Substitutions in a nanobody against a bacterial KTSC domain-containing protein

The starting design is a 118-residue nanobody (VHH), numbered sequentially rather than by an antibody scheme.

Target: MQSYRNLAGNSGVEAFDILTDGIWVRFVNGGTYLYDYRVPGRAHVEQMKRLARAGRGLSSYISRSGAQYAERID

Starting binder: QVKLEESGGGLVQAGGSLRLSCAASGSTSGLNEMGWFRQAPGKEREFVADIALKVGFTYYADSVKGRFTIYRDNYKNTVYLQMNSLKPEDTAVYYCNAKDSRLRRDYWGQGTQVTVSS

Structure prediction before any mutation:
């Protein structure tokens, strides 16, 4: 996984891994979650990729947008 | 328990425009994305565009980017696809899709025919 830069300094996101059709997101105090084109869908996933690359806003987006994960691993 | 009703398809000449509509009814409060797919004769169904309903972000297939615009009406769970600069290659049955990610369900409309003549 690639480290999330956390440019705002207050993110609950620790790391991410970008796939062609999805993104894995690891949280500081929690598991690792897959968001993909099936769940929650392409619009959410592509915006999450943009925020992950930017290092800012990803955790806030997930909590505010209603984006649901497809899979979780501990 | 969600029904999708598509409209706005038809016959149009190349370079023309159409606007498709998809109205969602029933238990719609859980829907998180809506969008459009299309299927031409003898081909697999392909993604066209979608919109994240709560936040308004959109995503487009490369083949339609810059020509098609997806947008929503907040009051009726209705999504529109404005299709400009139509090409014969856009000829297909267009299907509305709605996602309820919490229930892990996709809903599909019956499809509306778009035919672009040269």
């Amino acid at each position: 996984m690639q480290s999330y830069r956390n440019l705002a300094g207050n993110s609950g996101v620790e790391a991410f891994d970008i796939l062609t059709d999805g993104i894995w997101v690891r949280f500081v105090n929690g598991g690792t979650y897959l968001y993909d084109y099936r769940v929650p869908g392409r619009a959410h996933v592509e915006q999450m990729k943009r925020l992950a690359r930017a290092g800012r806003g990803l955790s806030s987006y997930i909590s505010r947008s209603g984006a649901q994960y497809a899979e979780r691993i501990d | 328990q969600v029904k999708l009703e598509e409209s706005g398809g038809g016959l149009v000449q190349a370079g023309g425009s159409l606007r498709l509509s998809c109205a969602a009814s029933g238990s719609t409060s859980g829907l998180n994305e809506m969008g459009w797919f299309r299927q031409a004769p003898g081909k697999e169904r392909e993604f066209v565009a979608d919109i994240a309903l709560k936040v308004g972000f959109t995503y487009y297939a490369d083949s339609v980017k810059g020509r098609f615009t997806i947008y929503r009406d907040n009051y009726k769970n209705t999504v529109y696809l404005q299709m400009n600069s139509l090409k014969p290659e856009d000829t297909a049955v267009y299907y509305c899709n709605a996602k309820d990610s919490r229930l892990r369900r996709d809903y599909w409309g019956q499809g509306t025919q778009v035919t672009v003549s040269s």

All structures and binding outcomes here come from computation, with no experiments behind them.

The binder sits over the start of a target helix, R42 to Q47, where its E33 and D50 hydrogen-bond to the backbone and its F47 and Y59 pack alongside. Its CDR2 also reaches target Y61 and S65, while CDR3 meets the target loops around R38 and Q68.

1. K99N changes a CDR3 lysine that hydrogen-bonds to the backbone of target R38 and packs against target G41. All told, this variant is predicted to bind far more weakly than the start. It has no reliable pose, perhaps because asparagine is too short and lacks the charge.

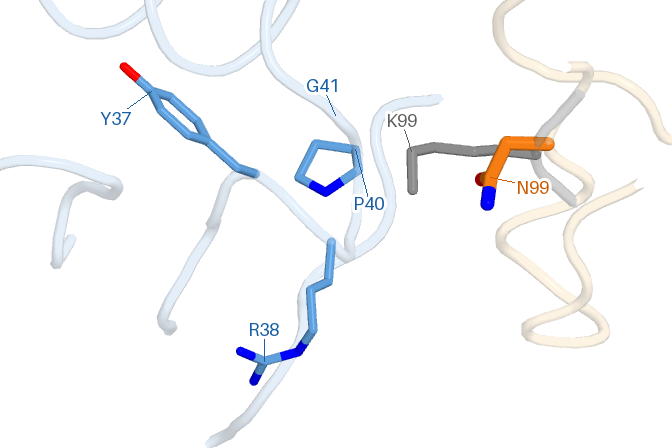
K99N beside target Y37, R38, P40 and G41, with the old side chain gray, the new one orange and target residues blue. The close-ups each come from a single predicted structure, whose polar contacts are dashed; only those that persist from model to model count as bonds in the text.

2. F57Y, T58P and S101A come together. Binder F57 lies against target Q47 and Y61, T58 grazes target A43, and S101 rests on target Q68. The prediction is an improvement on the start. Y57 and A101 keep their packing partners, P58 has no lasting contact, and binder D50 loses its bond to target R42. These contacts don't explain the gain, and no substitution can be singled out. All three carry forward.

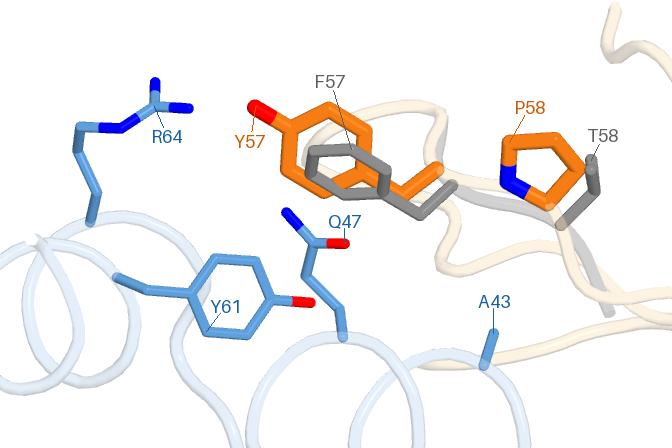
F57Y and T58P with target A43, Q47, Y61 and R64.

3. I51Y, Y59R and R102M alter residues that respectively brush target A43, pack against target R42, A43 and E46, and lean on target Q68. The set seems to hurt predicted binding badly, leaving no dependable pose. Arginine could be repelled by target R42, but the other substitutions may matter as much.

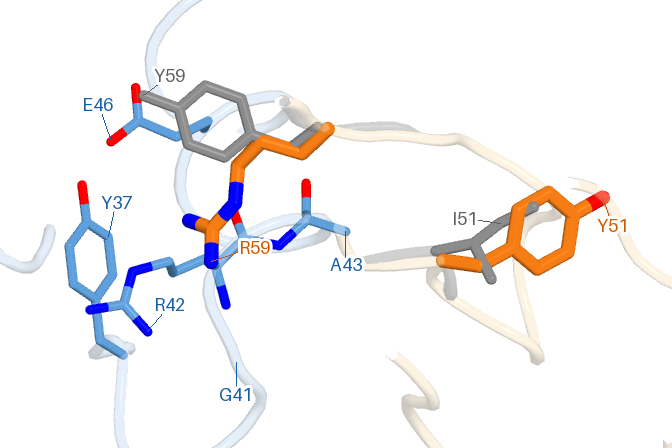
Y59R and I51Y, overlaid on the earlier pose, with target Y37, G41, R42, A43 and E46.

4. E33V replaces a CDR1 glutamate that packs against target G41, A43 and H44 and bonds to the backbone of target R42 through H44. The variant is predicted to bind more strongly than the best design so far, and it is kept. V33 only skims target P40 and H44, but its neighbors adjust. Binder N32 trades its bond to target P40 for bonds to target H44 and the S65 backbone, and binder D50 regains target R42. Binder A52 stops packing on target H44, and binder K99 loses a bond to the target Y37 backbone. Possibly two acids crowded the same helix end, and one suits it better.

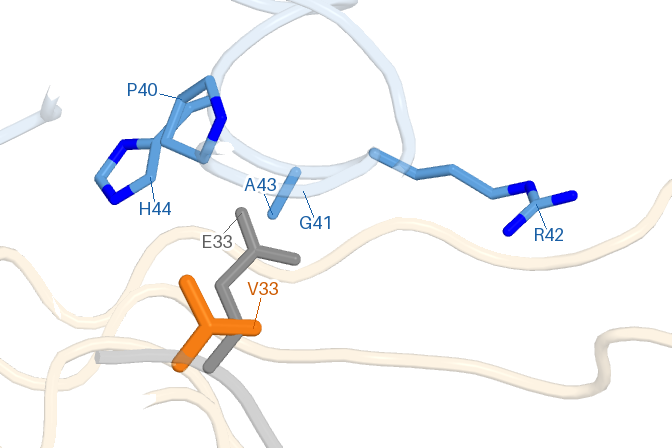
E33V with target P40, G41, R42, A43 and H44.

5. K54G removes a CDR2 side chain that rests on target S65. The computed result is a step back from the best design so far. Glycine makes no stable contact, and although binder A52 returns to target H44, that apparently doesn't offset the lost packing or a looser loop.

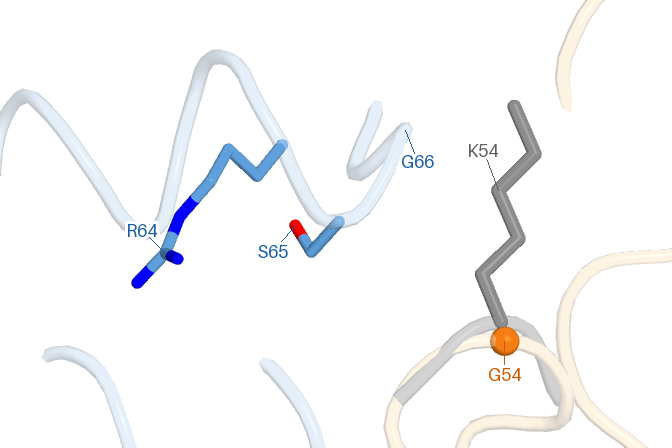
K54G with target R64, S65 and G66.

6. K99G strips away the side chain that meets target R38 and G41. It looks very damaging to predicted binding, and the binder finds no clear pose. Glycine presumably cannot replace either the lysine's packing or its hydrogen-bonding tip.

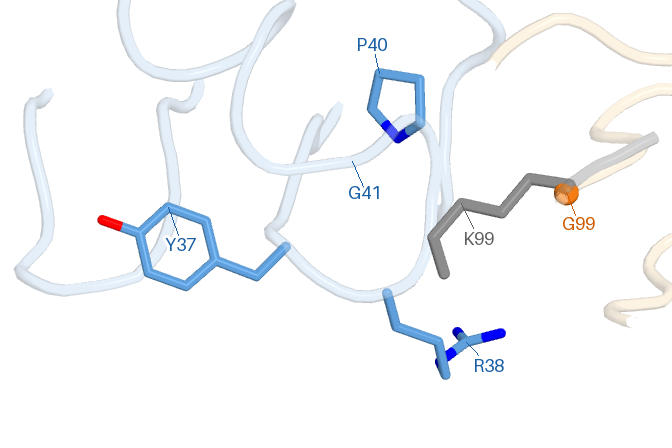
K99G, overlaid on the earlier pose, with target Y37, R38, P40 and G41.

7. N32T, D50N and K54L touch three contacts: N32 bonds to target H44 and S65, D50 to the backbone of target R42 and A43, and K54 packs on target S65. Overall, modelled binding is much weaker, with no trustworthy pose. A helix's first turn exposes backbone NH groups that favor a negative partner, so neutralizing D50 is one suspect among the three.

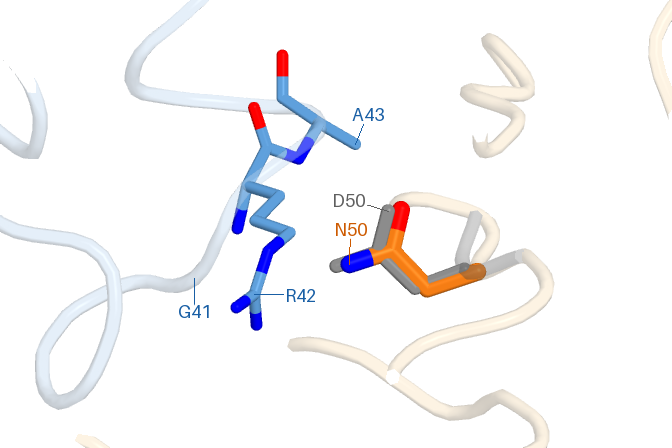
D50N, overlaid on the earlier pose, with target G41, R42 and A43.

8. D50Q, P58F and K99Q change the aspartate at that helix end, a proline just touching target A43, and the lysine on target R38 and G41. The prediction is a large regression. Both glutamines keep the backbone bonds, but Q50 no longer packs on target R42, nor Q99 on target G41. F58 remains marginal, and binder R104 loses its packing on target Q68. Hydrogen bonds alone appear insufficient when charge and fit change.

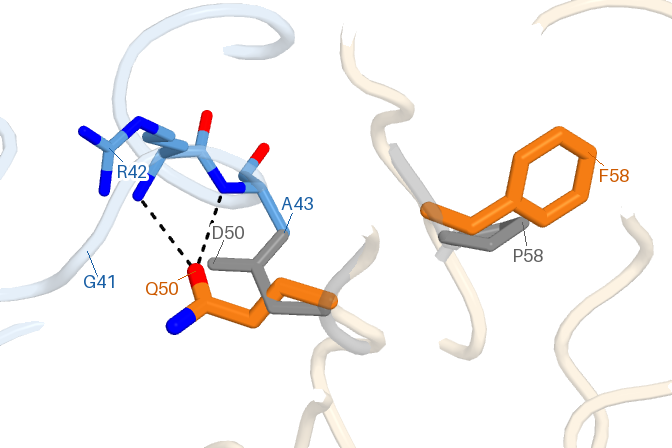
D50Q and P58F with target G41, R42 and A43.

9. Y57D replaces a tyrosine that now both packs against and hydrogen-bonds to target Q47. It appears to hurt modelled binding severely. No convincing pose emerges, probably because a short acid cannot cover the surface that the ring does.

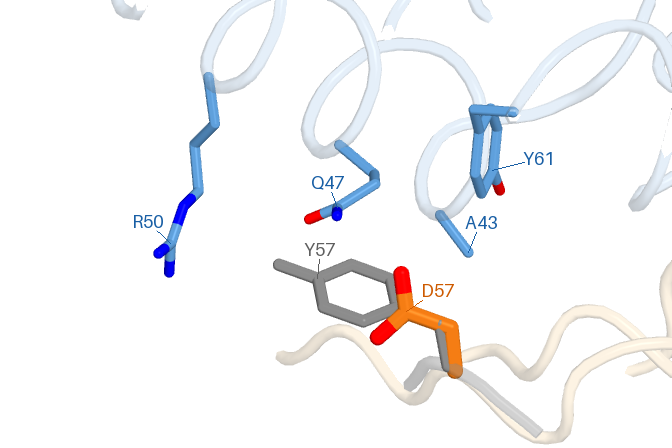
Y57D, overlaid on the earlier pose, with target A43, Q47, R50 and Y61.

10. D50N, Y57N and A101V alter the contacts with target R42 and A43, with target Q47, and, faintly, with target G66 and Q68. Taken together, they are predicted to weaken binding greatly, and the pose is uncertain. Losing either the charge or the ring could account for this, and the valine's share is unknown.

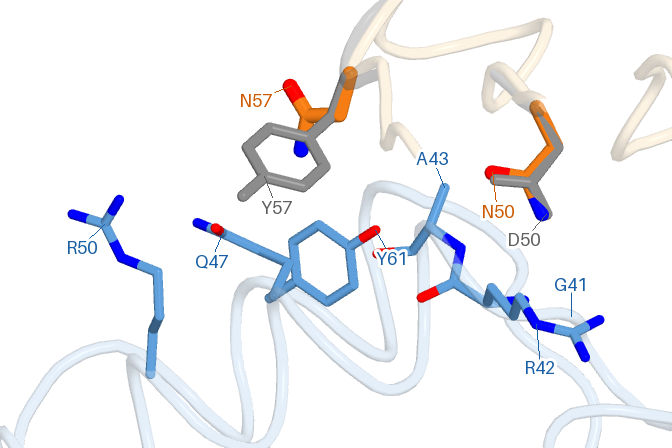
D50N and Y57N, overlaid on the earlier pose, with target G41, R42, A43, Q47, R50 and Y61.

11. Y57K puts a long, positive side chain where the ring meets target Q47. The computed outcome falls far below the best design so far, without a settled pose. Since both charges do poorly here, the missing aromatic surface is the likelier cause.

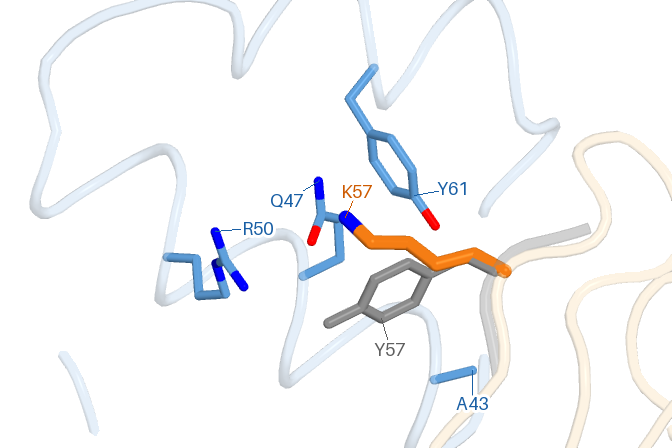
Y57K, overlaid on the earlier pose, with target A43, Q47, R50 and Y61.

12. R104T shortens a CDR3 arginine that lies along target Q68 and Y69, bonding to Q68 and the Y69 backbone. This seems to hurt predicted binding. Threonine packs on target V39 instead, likely a poor exchange for two hydrogen-bond partners.

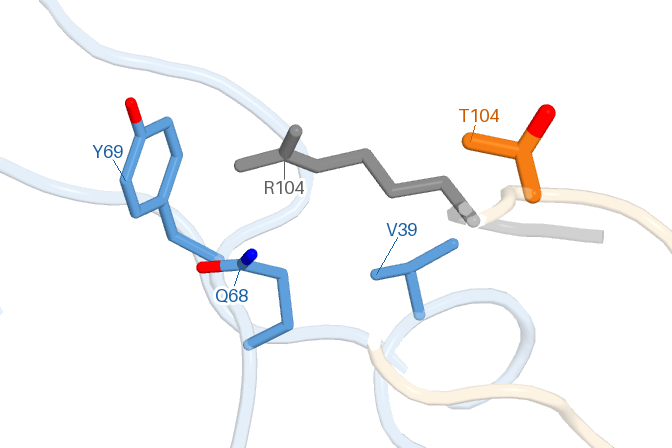
R104T with target V39, Q68 and Y69.

13. K99V puts a branched hydrophobic residue in place of the lysine on target R38 and G41. The variant is expected to bind far more weakly. Valine merely brushes target R38, V39 and P40. Binder A101 gains packing on target Q68, while binder R104 loses that packing and its bond to target Y69. The lysine may therefore help position the rest of CDR3.

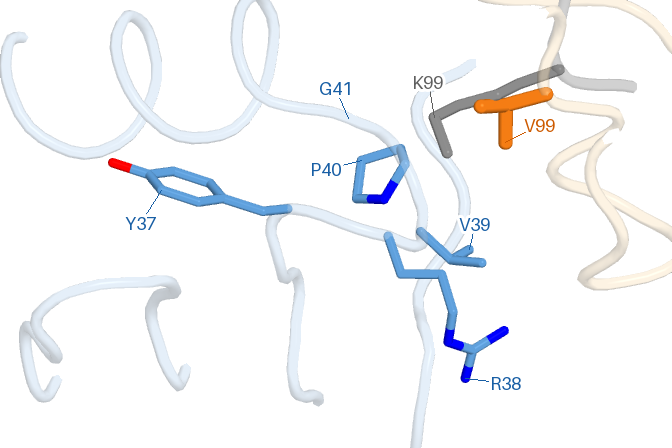
K99V with target Y37, R38, V39, P40 and G41.

14. D50E, K54Q and V55I change the acid on target R42 and A43, the lysine on target S65, and a valine against target Y61 and S65. The prediction is a steep decline. E50 keeps its backbone bonds but stops packing on target A43, Q54 hardly reaches the target, and I55 retains only target Y61. Binder N32 swaps target H44 and S65 for P40, and binder R104 loses packing on target Q68. Binder A52 and A101 gain packing, but the scattered shifts suggest a poorer fit overall.

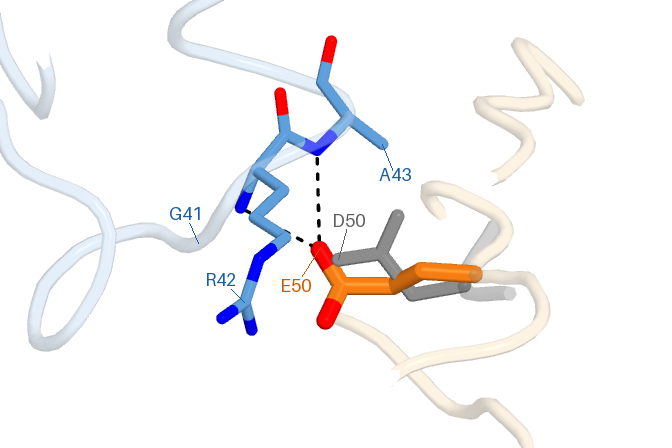
D50E with target G41, R42 and A43.

15. V33A, D50G and R104L shrink a light contact with target P40 and H44, remove the acid at the helix end, and replace the arginine on target Q68 and Y69. Predicted binding suffers heavily, and no reliable pose remains. Two hydrogen-bonding side chains vanish together, which plausibly explains it.

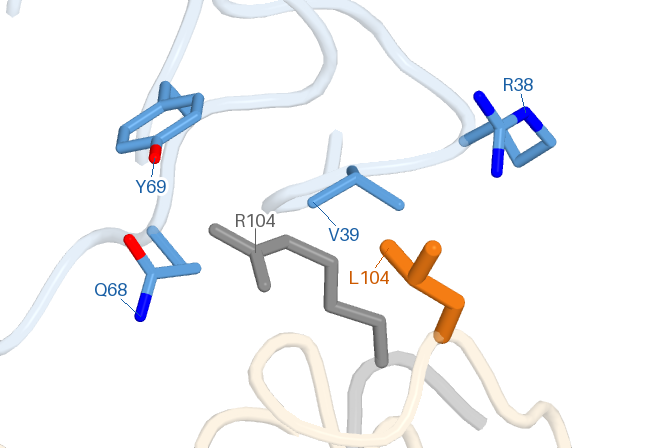
R104L, overlaid on the earlier pose, with target R38, V39, Q68 and Y69.

16. A52S, Y57R and R104G alter an alanine grazing target A43, H44 and Y61, the ring on target Q47, and the arginine on target Q68 and Y69. On balance, modelled binding is far weaker, with no well-defined pose. This fits the single substitutions at 57 and 104, and says little about the serine.

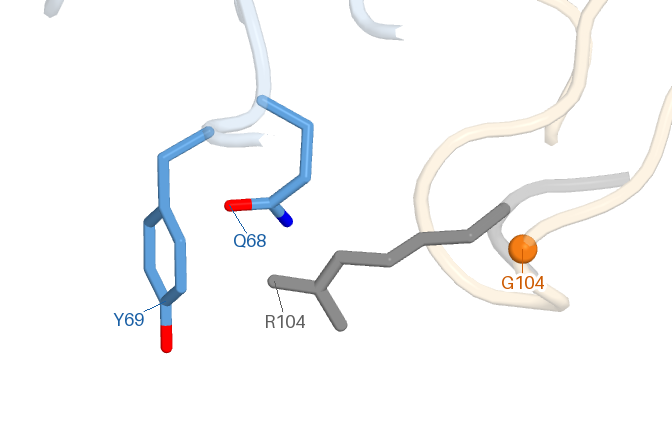
R104G, overlaid on the earlier pose, with target Q68 and Y69.

17. V33F, Y57F and A101E enlarge the residue near target P40 and H44, remove the hydroxyl at target Q47, and add an acid near target G66 and Q68. The computed result is a major regression, lacking a credible pose. The starting design accommodates F57, so crowding at 33 or charge at 101 seems more likely, though neither is isolated.

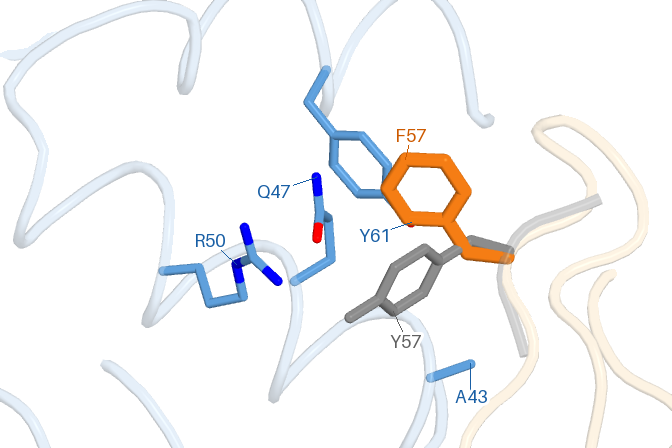
Y57F, overlaid on the earlier pose, with target A43, Q47, R50 and Y61.

18. Y59F removes the hydroxyl from a ring lying against target R42, A43 and E46. It looks roughly neutral for predicted binding. Phenylalanine keeps all three partners, suggesting the ring does the work. The best design so far retains Y59.

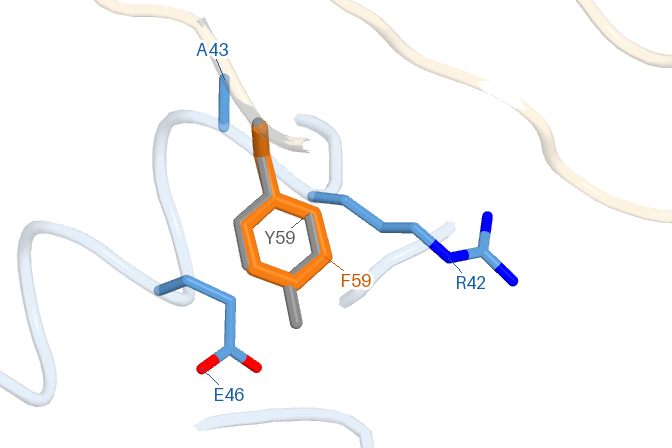
Y59F with target R42, A43 and E46.

19. D106L replaces a CDR3 aspartate that only just reaches target R38. The variant is predicted to bind far more weakly and has no dependable pose. So faint a contact doesn't explain this, though the acid might attract target R38 from a distance or support the shape of CDR3.

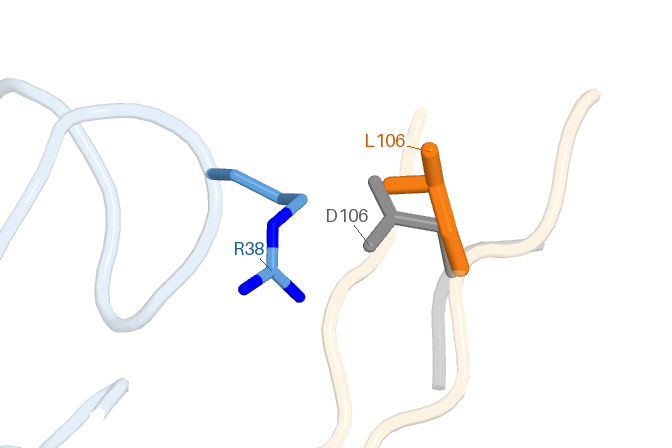
D106L, overlaid on the earlier pose, with target R38.

The best design overall is variant 4, carrying E33V, F57Y, T58P and S101A. Its interface is confidently modelled, and its predicted binding is far better than the start's.

Final binder: QVKLEESGGGLVQAGGSLRLSCAASGSTSGLNVMGWFRQAPGKEREFVADIALKVGYPYYADSVKGRFTIYRDNYKNTVYLQMNSLKPEDTAVYYCNAKDARLRRDYWGQGTQVTVSS

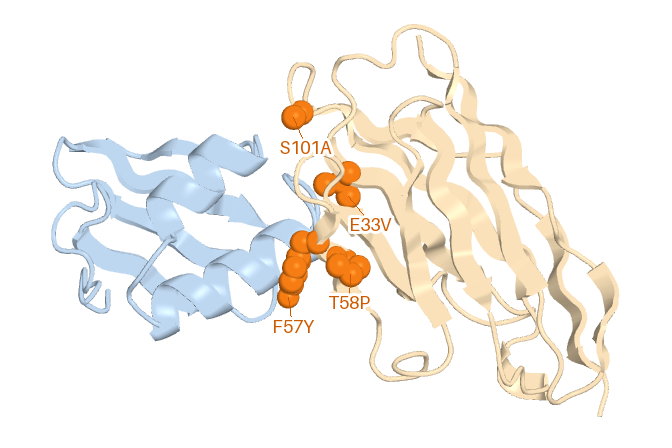
The final complex, with the target pale blue, the binder pale orange and side chains that differ from the start as orange spheres.

For this target, the predictions favor a binder that grips the helix start and both flanking loops. The best-supported choices are lysine at 99 for the target R38 backbone and G41, tyrosine at 57 for target Q47, and arginine at 104 for target Q68 and Y69. Aspartate at 50 suits the backbone of target R42 and A43, although it is only ever changed alongside other residues.

Valine is preferred to glutamate at 33, with binder N32 then bonding to target H44 and S65. Position 59 accepts tyrosine or phenylalanine, while binder F47, K54 and V55 supply further packing. The predictions argue against shortening K99 or R104, trading the ring at 57 for a charge, putting glycine at 54, or replacing D106 with leucine, however slight its contact looks.